# Editing a minibinder against an RNA 2',3'-cyclic phosphodiesterase

Let's start with the surface our binder covers: a stretch of strands and their surrounding loops on an RNA 2',3'-cyclic phosphodiesterase from Halomonadaceae. It mixes aromatic and aliphatic side chains with hydroxyls and positive charges.

Here is the target: MTVSRRLFFALWPDDTTRRALAAEAQRLAPLCGGYPLPAENMHITLAFLGNVDEARIAPLVALAQAWPALQGEWTLDRLGHFPKPRIVWAGSQASSPELMALDAELWQALARHGFTAPQRDFTPHVSLVRQADRAAPASRLPTPIRWRFDRLALVESQLDNGGSRYRTLACGVD

And here is our 70-residue starting binder: MDYKELYRELKKLLKQMSSSEQIAFYETYERISGKELPDNDNISEENFKKFLKLFDKFFGDELREFLAKQ

This is the structural model for those sequences.
């Protein structure tokens, strides 16, 4: 039996950004009919890999550890709603060239490891409220949130009774 | 076992996954099948096989755990 783990590449916020996002999740949850996501779960997903066989994980760890220090920032100023997953999220009106380039470069590297990029445009977002039956009343954050990039992370996802649990397996250069 | 019953149960599991996981799943399913994932049980057996293969690829541990409890 092959052991596998559910993996994705992500960016984690610094403490200031995390607290700002968590405060918005708390404010929005009752307005949207849902529940705030825990502050420790706030992230941007860059590449979701699904279940990855254990034998394929070491090369991905090495890819993450070797990834150069990230440059730039992303300003979140927009609120959105994905009705099917019932998620209210934060994103941006203007794209971040740095984030778009990072996503493209990451998928190019992952192709060498046998992972196929999705056929759609990358739309960066941070989930704030789960089980959200309604969009937020406003389409904009009251105060824009600045996310300064840090390092690429390879993350394992597990589901338990309390929701998603994430464990960082490897990080890039700080 | 009726594949529509299994579809209903796996949709419940899908809804417990994170937003990023659900979004990735819906988008990939639409690419593979050419159709949106139905909210009801109106899914063809052909498209259910695509759904199940994708579900196993993305959430194989949860699938195996569910099946072991049946």
């Amino acid at each position: 039996m092959t052991v596998s783990r559910r993996l994705f590449f992500a960016l984690w916020p610094d403490d200031t950004t995390r607290r700002a996002l968590a405060a918005e999740a708390q404010r929005l949850a009752p307005l949207c009919g849902g529940y705030p996501l825990p502050a420790e779960n706030m992230h941007i997903t860059l590449a979701f890999l699904g279940n990855v066989d254990e034998a394929r994980i070491a090369p991905l760890v090495a890819l993450a550890q070797a990834w150069p220090a990230l440059q730039g920032e992303w300003t979140l100023d927009r609120l959105g709603h994905f009705p099917k997953p019932r998620i209210v999220w934060a994103g941006s009106q203007a794209s971040s060239p740095e984030l778009m380039a990072l996503d493209a470069e990451l998928w190019q590297a992952l192709a060498r490891h046998g992972f196929t990029a999705p056929q759609r445009d990358f739309t960066p977002h941070v989930s704030l409220v789960r089980q959200a039956d309604r969009a937020a009343p406003a389409s904009r954050l009251p105060t824009p949130i600045r996310w300064r990039f840090d390092r690429l992370a390879l993350v394992e996802s597990q589901l338990d009774n309390g929701g998603s649990r994430y464990r960082t397996l490897a990080c890039g250069v700080d | 076992m009726d594949y529509k019953e299994l579809y209903r149960e796996l949709k419940k599991l899908l809804k417990q996954m994170s937003s990023s996981e659900q979004i990735a799943f819906y988008e990939t399913y639409e690419r593979i099948s050419g159709k949106e994932l139905p909210d009801n049980d109106n899914i063809s057996e052909e498209n259910f096989k695509k759904f199940l293969k994708l579900f196993d690829k993305f959430f194989g541990d949860e699938l195996r755990e569910f099946l072991a409890k049946q």

Every structure and binding outcome you will meet is computed, and none is measured.

The binder lays helix 2 across this surface, with help from helix 3, the end of helix 1 and the connecting loops. We compare each design with the reference, the best so far, beginning with the starting binder. Edited residues are always the binder's, and the partners they touch are the target's.

## S20L/F59E/D61H

S20, in helix 2, hydrogen-bonds to target T45. In helix 3, F59 rests against R6, while D61 grazes S4 and N51.

The prediction for this trio is unfavorable. The binder finds no reliable placement, so we have no new contacts to inspect and cannot single out an edit.

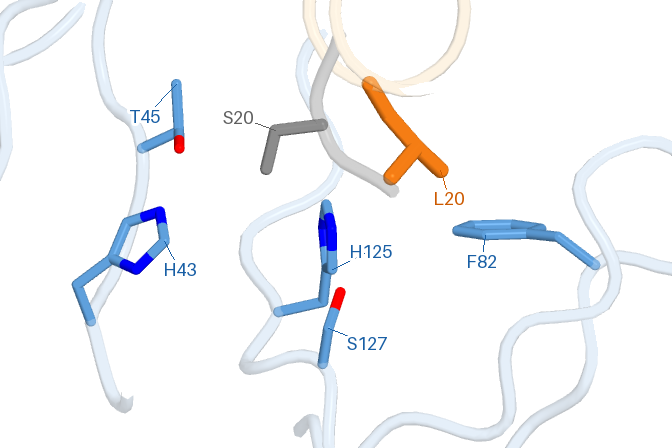
S20L near target H43, T45 and H125, with the old side chain gray, the new one orange and target residues blue. In every panel, a dashed line is a polar contact in that particular model; the text follows the consensus of the predictions, so the two can differ.

## S18Q/F59Y

S18, in the loop before helix 2, brushes target S164 and Y166. F59 lies against R6.

Engineered into the reference, these edits loosen predicted binding. The placement is uncertain. Both enlarge a side chain, so crowding is possible at either site.

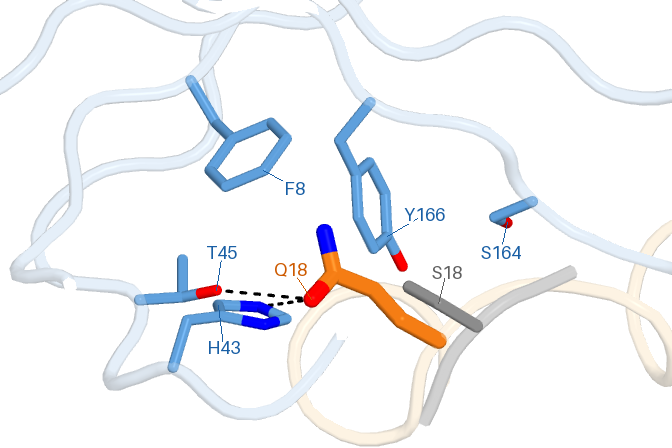
S18Q near target S164 and Y166.

## I23V/F59Y

Now the tyrosine at 59, beside target R6, comes with a trim to I23, which sits against F82 and H125 from helix 2.

Relative to the reference, the modelled interaction is weaker. V23 touches F82 and P85, Y59 still meets R6, and binder F58 gains a backbone hydrogen bond to N51. These contacts don't explain the decline, though F59Y is common to this design and the previous one.

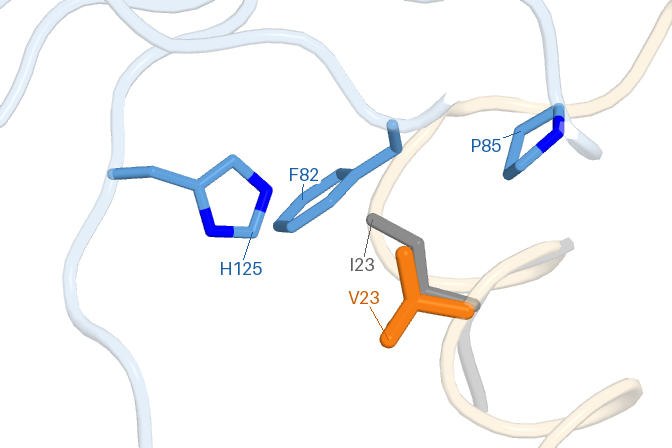
I23V beside target F82, P85 and H125.

## M17D/K57Y

M17, in the first loop, leans on target L159. K57, in helix 3, makes a backbone-to-backbone hydrogen bond with N51.

Here is the call: predicted binding is down, with no dependable pose. Aspartate is a poor partner for leucine, which may matter, but the tyrosine could also contribute.

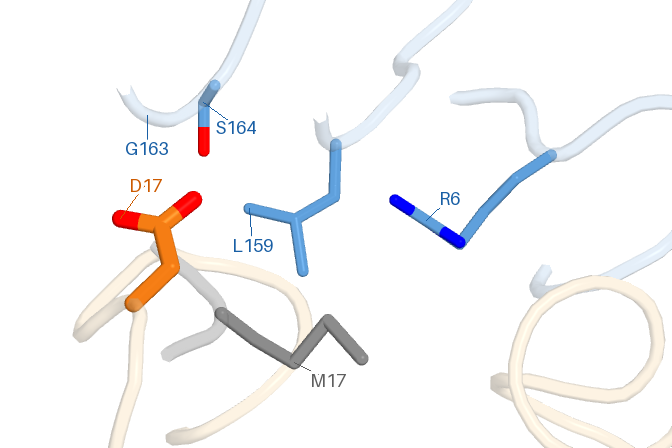
M17D, overlaid on the reference pose, near target R6 and L159.

## L37F/F58D/R64H

Binder L37, in the loop after helix 2, hydrogen-bonds through its backbone to target K84. In helix 3, F58 meets F48, and R64 skims S4 and N51.

For this combination, the forecast is unfavorable, and the binder's position is unresolved. Replacing an aromatic contact with a charge is a plausible cost, though we haven't isolated it.

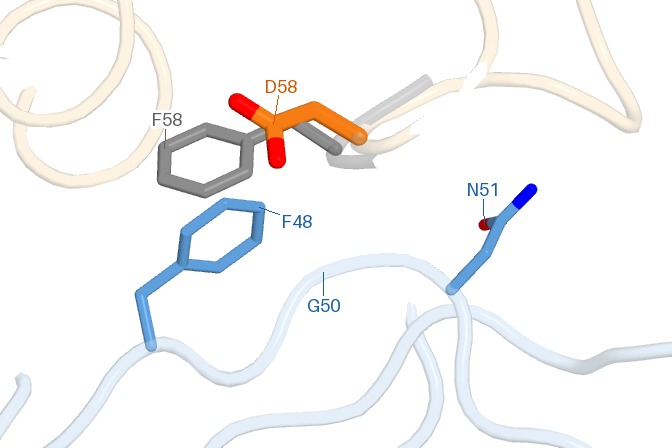
F58D near target F48, G50 and N51.

## S20I/F59R/R64K

These edits take away S20's hydroxyl at target T45 and F59's ring at R6, and alter R64 at the fringe by S4 and N51.

Built into the reference, they are predicted to leave binding about the same. I20 nestles among F8, H43, F48 and Y166, and binder I23 reaches I87. R59 still touches R6 despite their like charges, while K64 has no lasting partner. The binder loses its M17–L159 and E21–R6 packing and its S19–S127 hydrogen bond. Gains and losses may cancel, and we keep the reference.

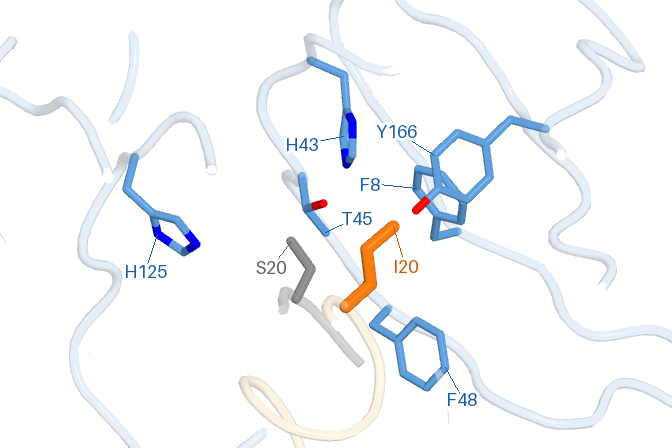
S20I among target F8, H43, F48 and Y166.

## K57Q/F59L

Back in helix 3, K57 has its backbone bond to target N51, and F59 covers R6.

Against the reference, the computed interaction is weaker, and no convincing pose emerges. Glutamine can make the same backbone bond, and leucine may cover arginine's flat face less well than a ring, but the cause stays open.

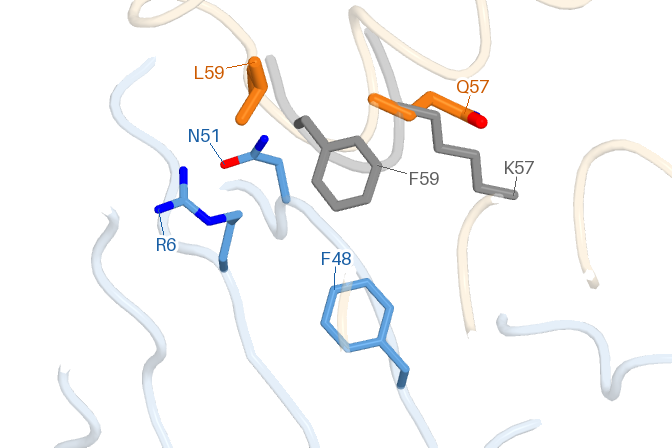
K57Q/F59L near target R6, F48 and N51.

## S19D

S19, at the start of helix 2, touches target I87 and hydrogen-bonds to S127.

The call here: predicted binding is flat. D19 keeps the I87 contact without the hydrogen bond, and binder I23 also reaches I87. That bond therefore looks dispensable. The reference stands.

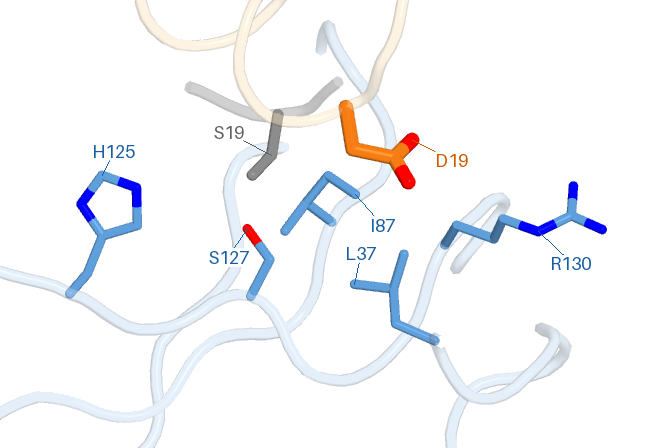
S19D near target I87, S127 and R130.

## E21D/G60M

E21, in helix 2, lies against target R6 and F48, forming a salt bridge with R6 and a hydrogen bond with S157. G60, in helix 3, only just meets N51.

This pairing is predicted to be strongly unfavorable, leaving no trustworthy pose. Aspartate keeps the charge but may fall short of glutamate's partners. Methionine's added bulk could hurt too.

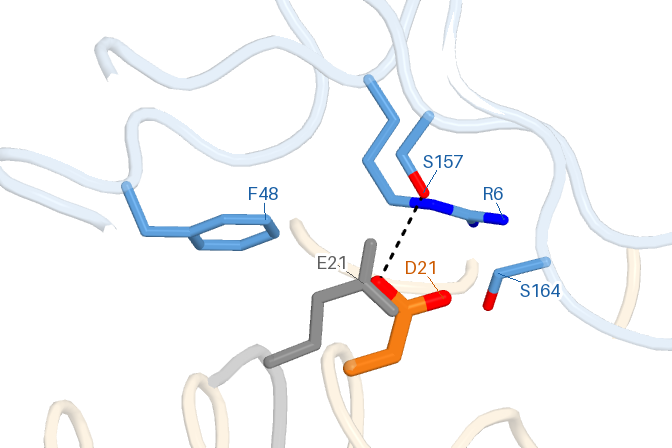
E21D near target R6, F48 and S157.

## Y26E/R64T

Y26, in helix 2, lies across target K84 and P85. R64 makes only glancing contact with S4 and N51.

Introduced into the reference, these edits loosen modelled binding, and the placement becomes doubtful. Glutamate might pair with lysine, but it probably cannot replace a broad ring against this loop.

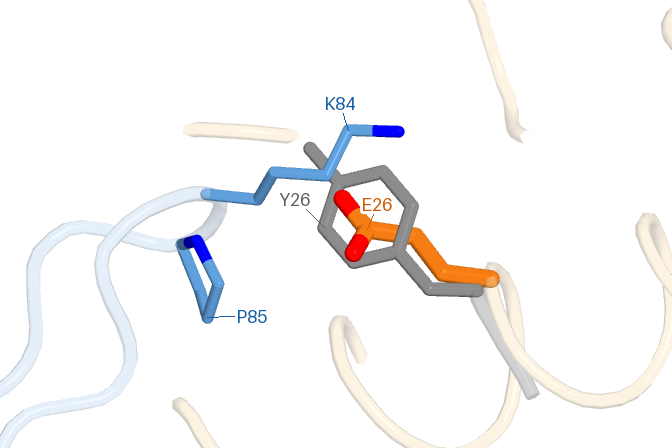
Y26E beside target K84 and P85.

## Y26E/R31A/F59P

Again we remove the ring at target K84 and P85, now along with helix 2's R31, which touches Q119, and F59, which touches R6.

Compared with the reference, the expected interaction is far weaker, with no credible pose. Three contacting side chains change at once, and proline may also distort helix 3.

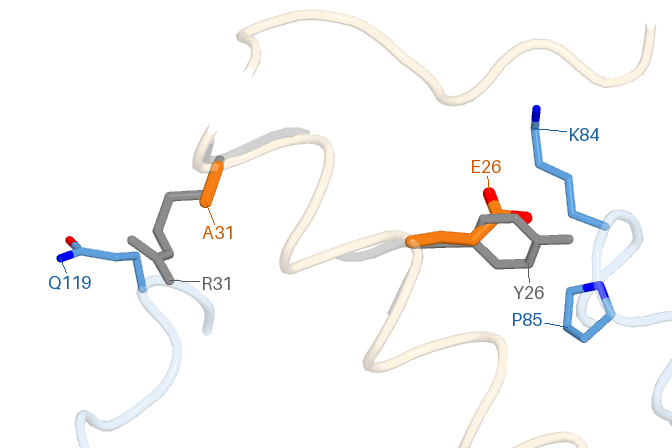
Y26E/R31A, overlaid on the reference pose, near target K84, P85 and Q119.

## M17F/S19G

Around the start of helix 2, M17 rests on target L159, while S19 contacts I87 and bonds to S127.

Here is the call: predicted binding is up, and this becomes our reference. F17 reaches both L159 and R6, while G19 merely brushes P85 and I87. The binder gives up its S20–T45 hydrogen bond and E21–R6 packing. A ring spanning leucine and arginine may outweigh those losses, although glycine could share the credit.

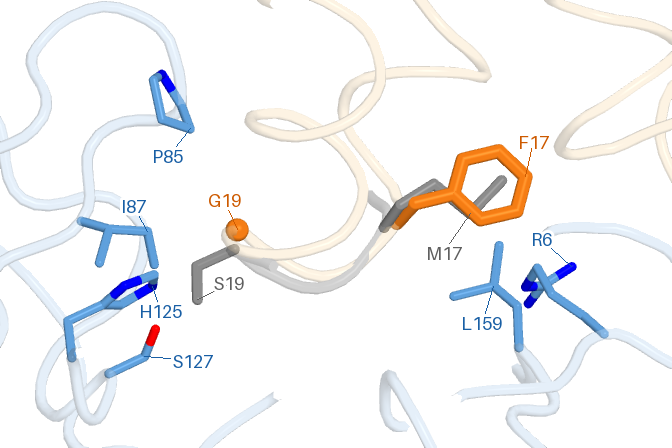
M17F/S19G near target R6, P85, I87 and L159.

## E21F

In our new reference, E21 forms a salt bridge with target R6, lies on F48 and hydrogen-bonds to S157.

On its own, this edit is predicted to be unfavorable. F21 fits against R6, F8, F48 and S157, but can make neither polar bond. Extra packing apparently does not repay their loss.

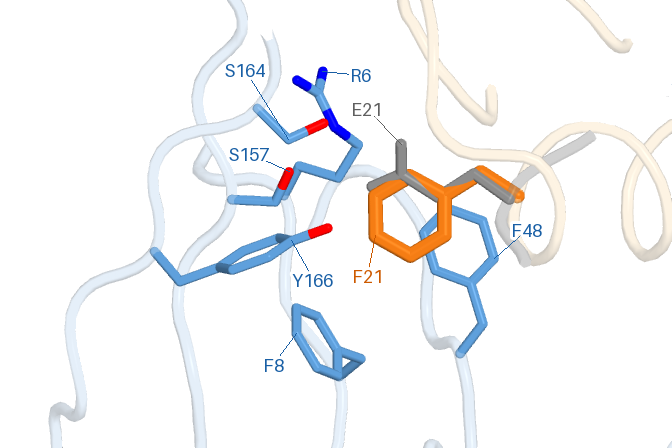
F21 from the E21F edit among target R6, F8, F48 and S157.

## D61N

D61, in helix 3, now hydrogen-bonds to target S4.

Engineered into the reference, D61N tightens predicted binding, so we carry it forward. N61 bonds to the backbone of S4. Unlike aspartate, its neutral amide can donate as well as accept a hydrogen bond, which may suit this strand.

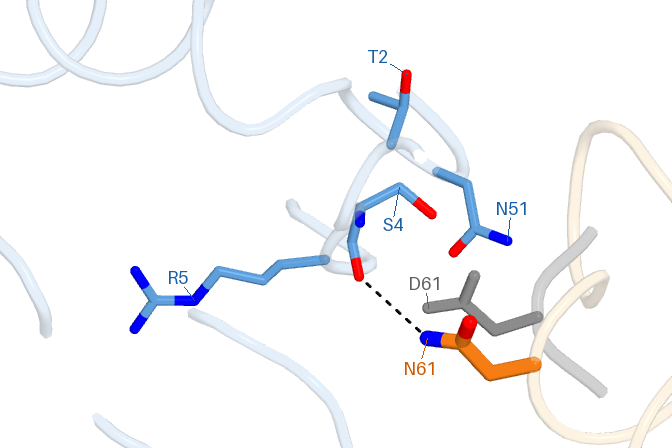
D61N near target S4, R5 and N51.

## E21D/F58D/R64L

E21 engages target R6, F48 and S157, F58 sits against F48, and R64 grazes S4.

Relative to the reference, the modelled interaction is much weaker. The binder shifts: D21 now touches P85, and neither D58 nor L64 holds a contact. Binder K15 loses a hydrogen bond to K84's backbone, and Q22 leaves P85. Disturbing two partners of F48 together may dislodge the binder, which fits the earlier designs carrying either aspartate.

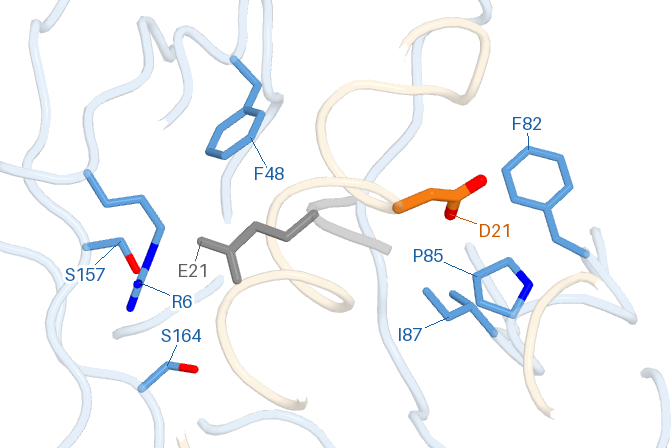
E21D with target R6, F48, P85 and S157.

## I23D/T28N/L37I

In helix 2, I23 packs against target F82 and P85, while T28 has no regular partner. Binder L37 bonds to K84 through its backbone.

The call for these three: computed binding is down. D23 forms a salt bridge with R120, N28 stays unengaged, and I37 keeps the backbone bond. Binder E36 gains a salt bridge to K84 as K15 loses its bond there. The new charge pairs seem a poor trade for nonpolar packing at 23.

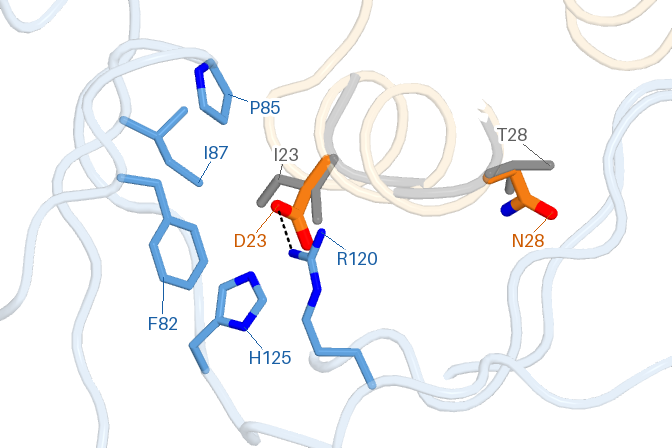
I23D/T28N with target F82, P85 and R120.

## E27S/F58Y

E27, in helix 2, lies against target R120 and forms a salt bridge with it. F58 meets F48.

For this pair, the prediction is favorable, and we adopt both edits. S27 only skims R120, while Y58 keeps F48 and extends to G50. The wider aromatic contact may help, and the salt bridge looks expendable, but we cannot separate the two effects.

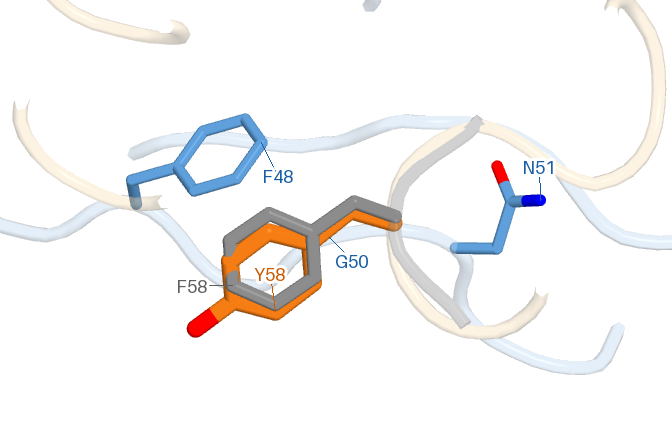
F58Y beside target F48, G50 and N51.

## S18G/I23V/S33A

S18 brushes target S164 and Y166, and I23 sits on F82 and P85. S33, in helix 2, has no consistent target contact.

Added to the reference, these edits tighten predicted binding, and we keep all three. G18 makes a backbone hydrogen bond to S164, V23 adds I87, and A33 stays unengaged. Binder S20 now bonds to H43 and T45. Meanwhile, the binder's E21–R6 salt bridge, Q22–P85 contact and K15–K84 bond disappear, and K15 approaches the like-charged R86.

Smaller side chains may let helix 2 settle differently. But I23V also appeared in a design that fared worse, so we cannot credit valine alone.

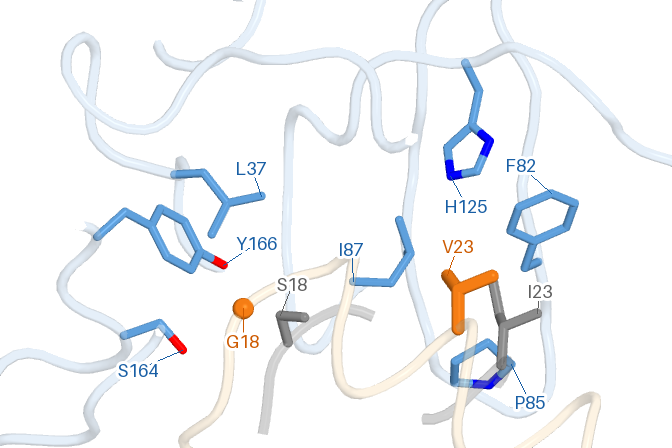
I23V/S18G near target F82, P85, I87 and S164.

## What this target wants

That brings us to the best design overall: MDYKELYRELKKLLKQFGGSEQVAFYSTYERIAGKELPDNDNISEENFKKFLKLFDKYFGNELREFLAKQ

It carries M17F, S18G, S19G, I23V, E27S, S33A, F58Y and D61N. Its predicted binding is far better than the starting binder's, and its interface is modelled with confidence.

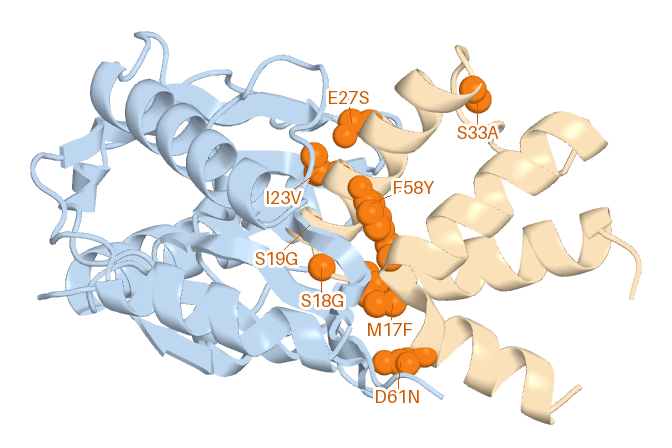
The whole final complex, with the target pale blue, the binder pale orange and side chains that differ from the start as orange spheres.

So what do the predictions favor? They favor aromatic rings at binder position 17 against target R6 and L159, at 26 against K84 and P85, and at 58 against F48 and G50. Position 23 suits a branched nonpolar side chain facing F82, P85 and I87. Most of this evidence comes from combined edits.

Single edits support asparagine at 61, bonding to S4's backbone, and glutamate over phenylalanine at 21. That glutamate ends up against F48, hydrogen-bonded to S157, S164 and Y166, so its polar reach may matter more than its original salt bridge.

The best design keeps positions 18 to 20 small, though aspartate at 19 and isoleucine at 20 appear tolerable. Phenylalanine remains the safest choice at 59, beside R6. Backbone bonds from binder 37 and 57 to target K84 and N51, and salt bridges from binder D39 and E62 to K84 and R6, complete the edges.

Finally, the predictions argue against shortening E21, putting proline into helix 3, or placing acids at 17, 23, 26 or 58. For all its positive charges, this surface appears to want nonpolar contact at those four positions.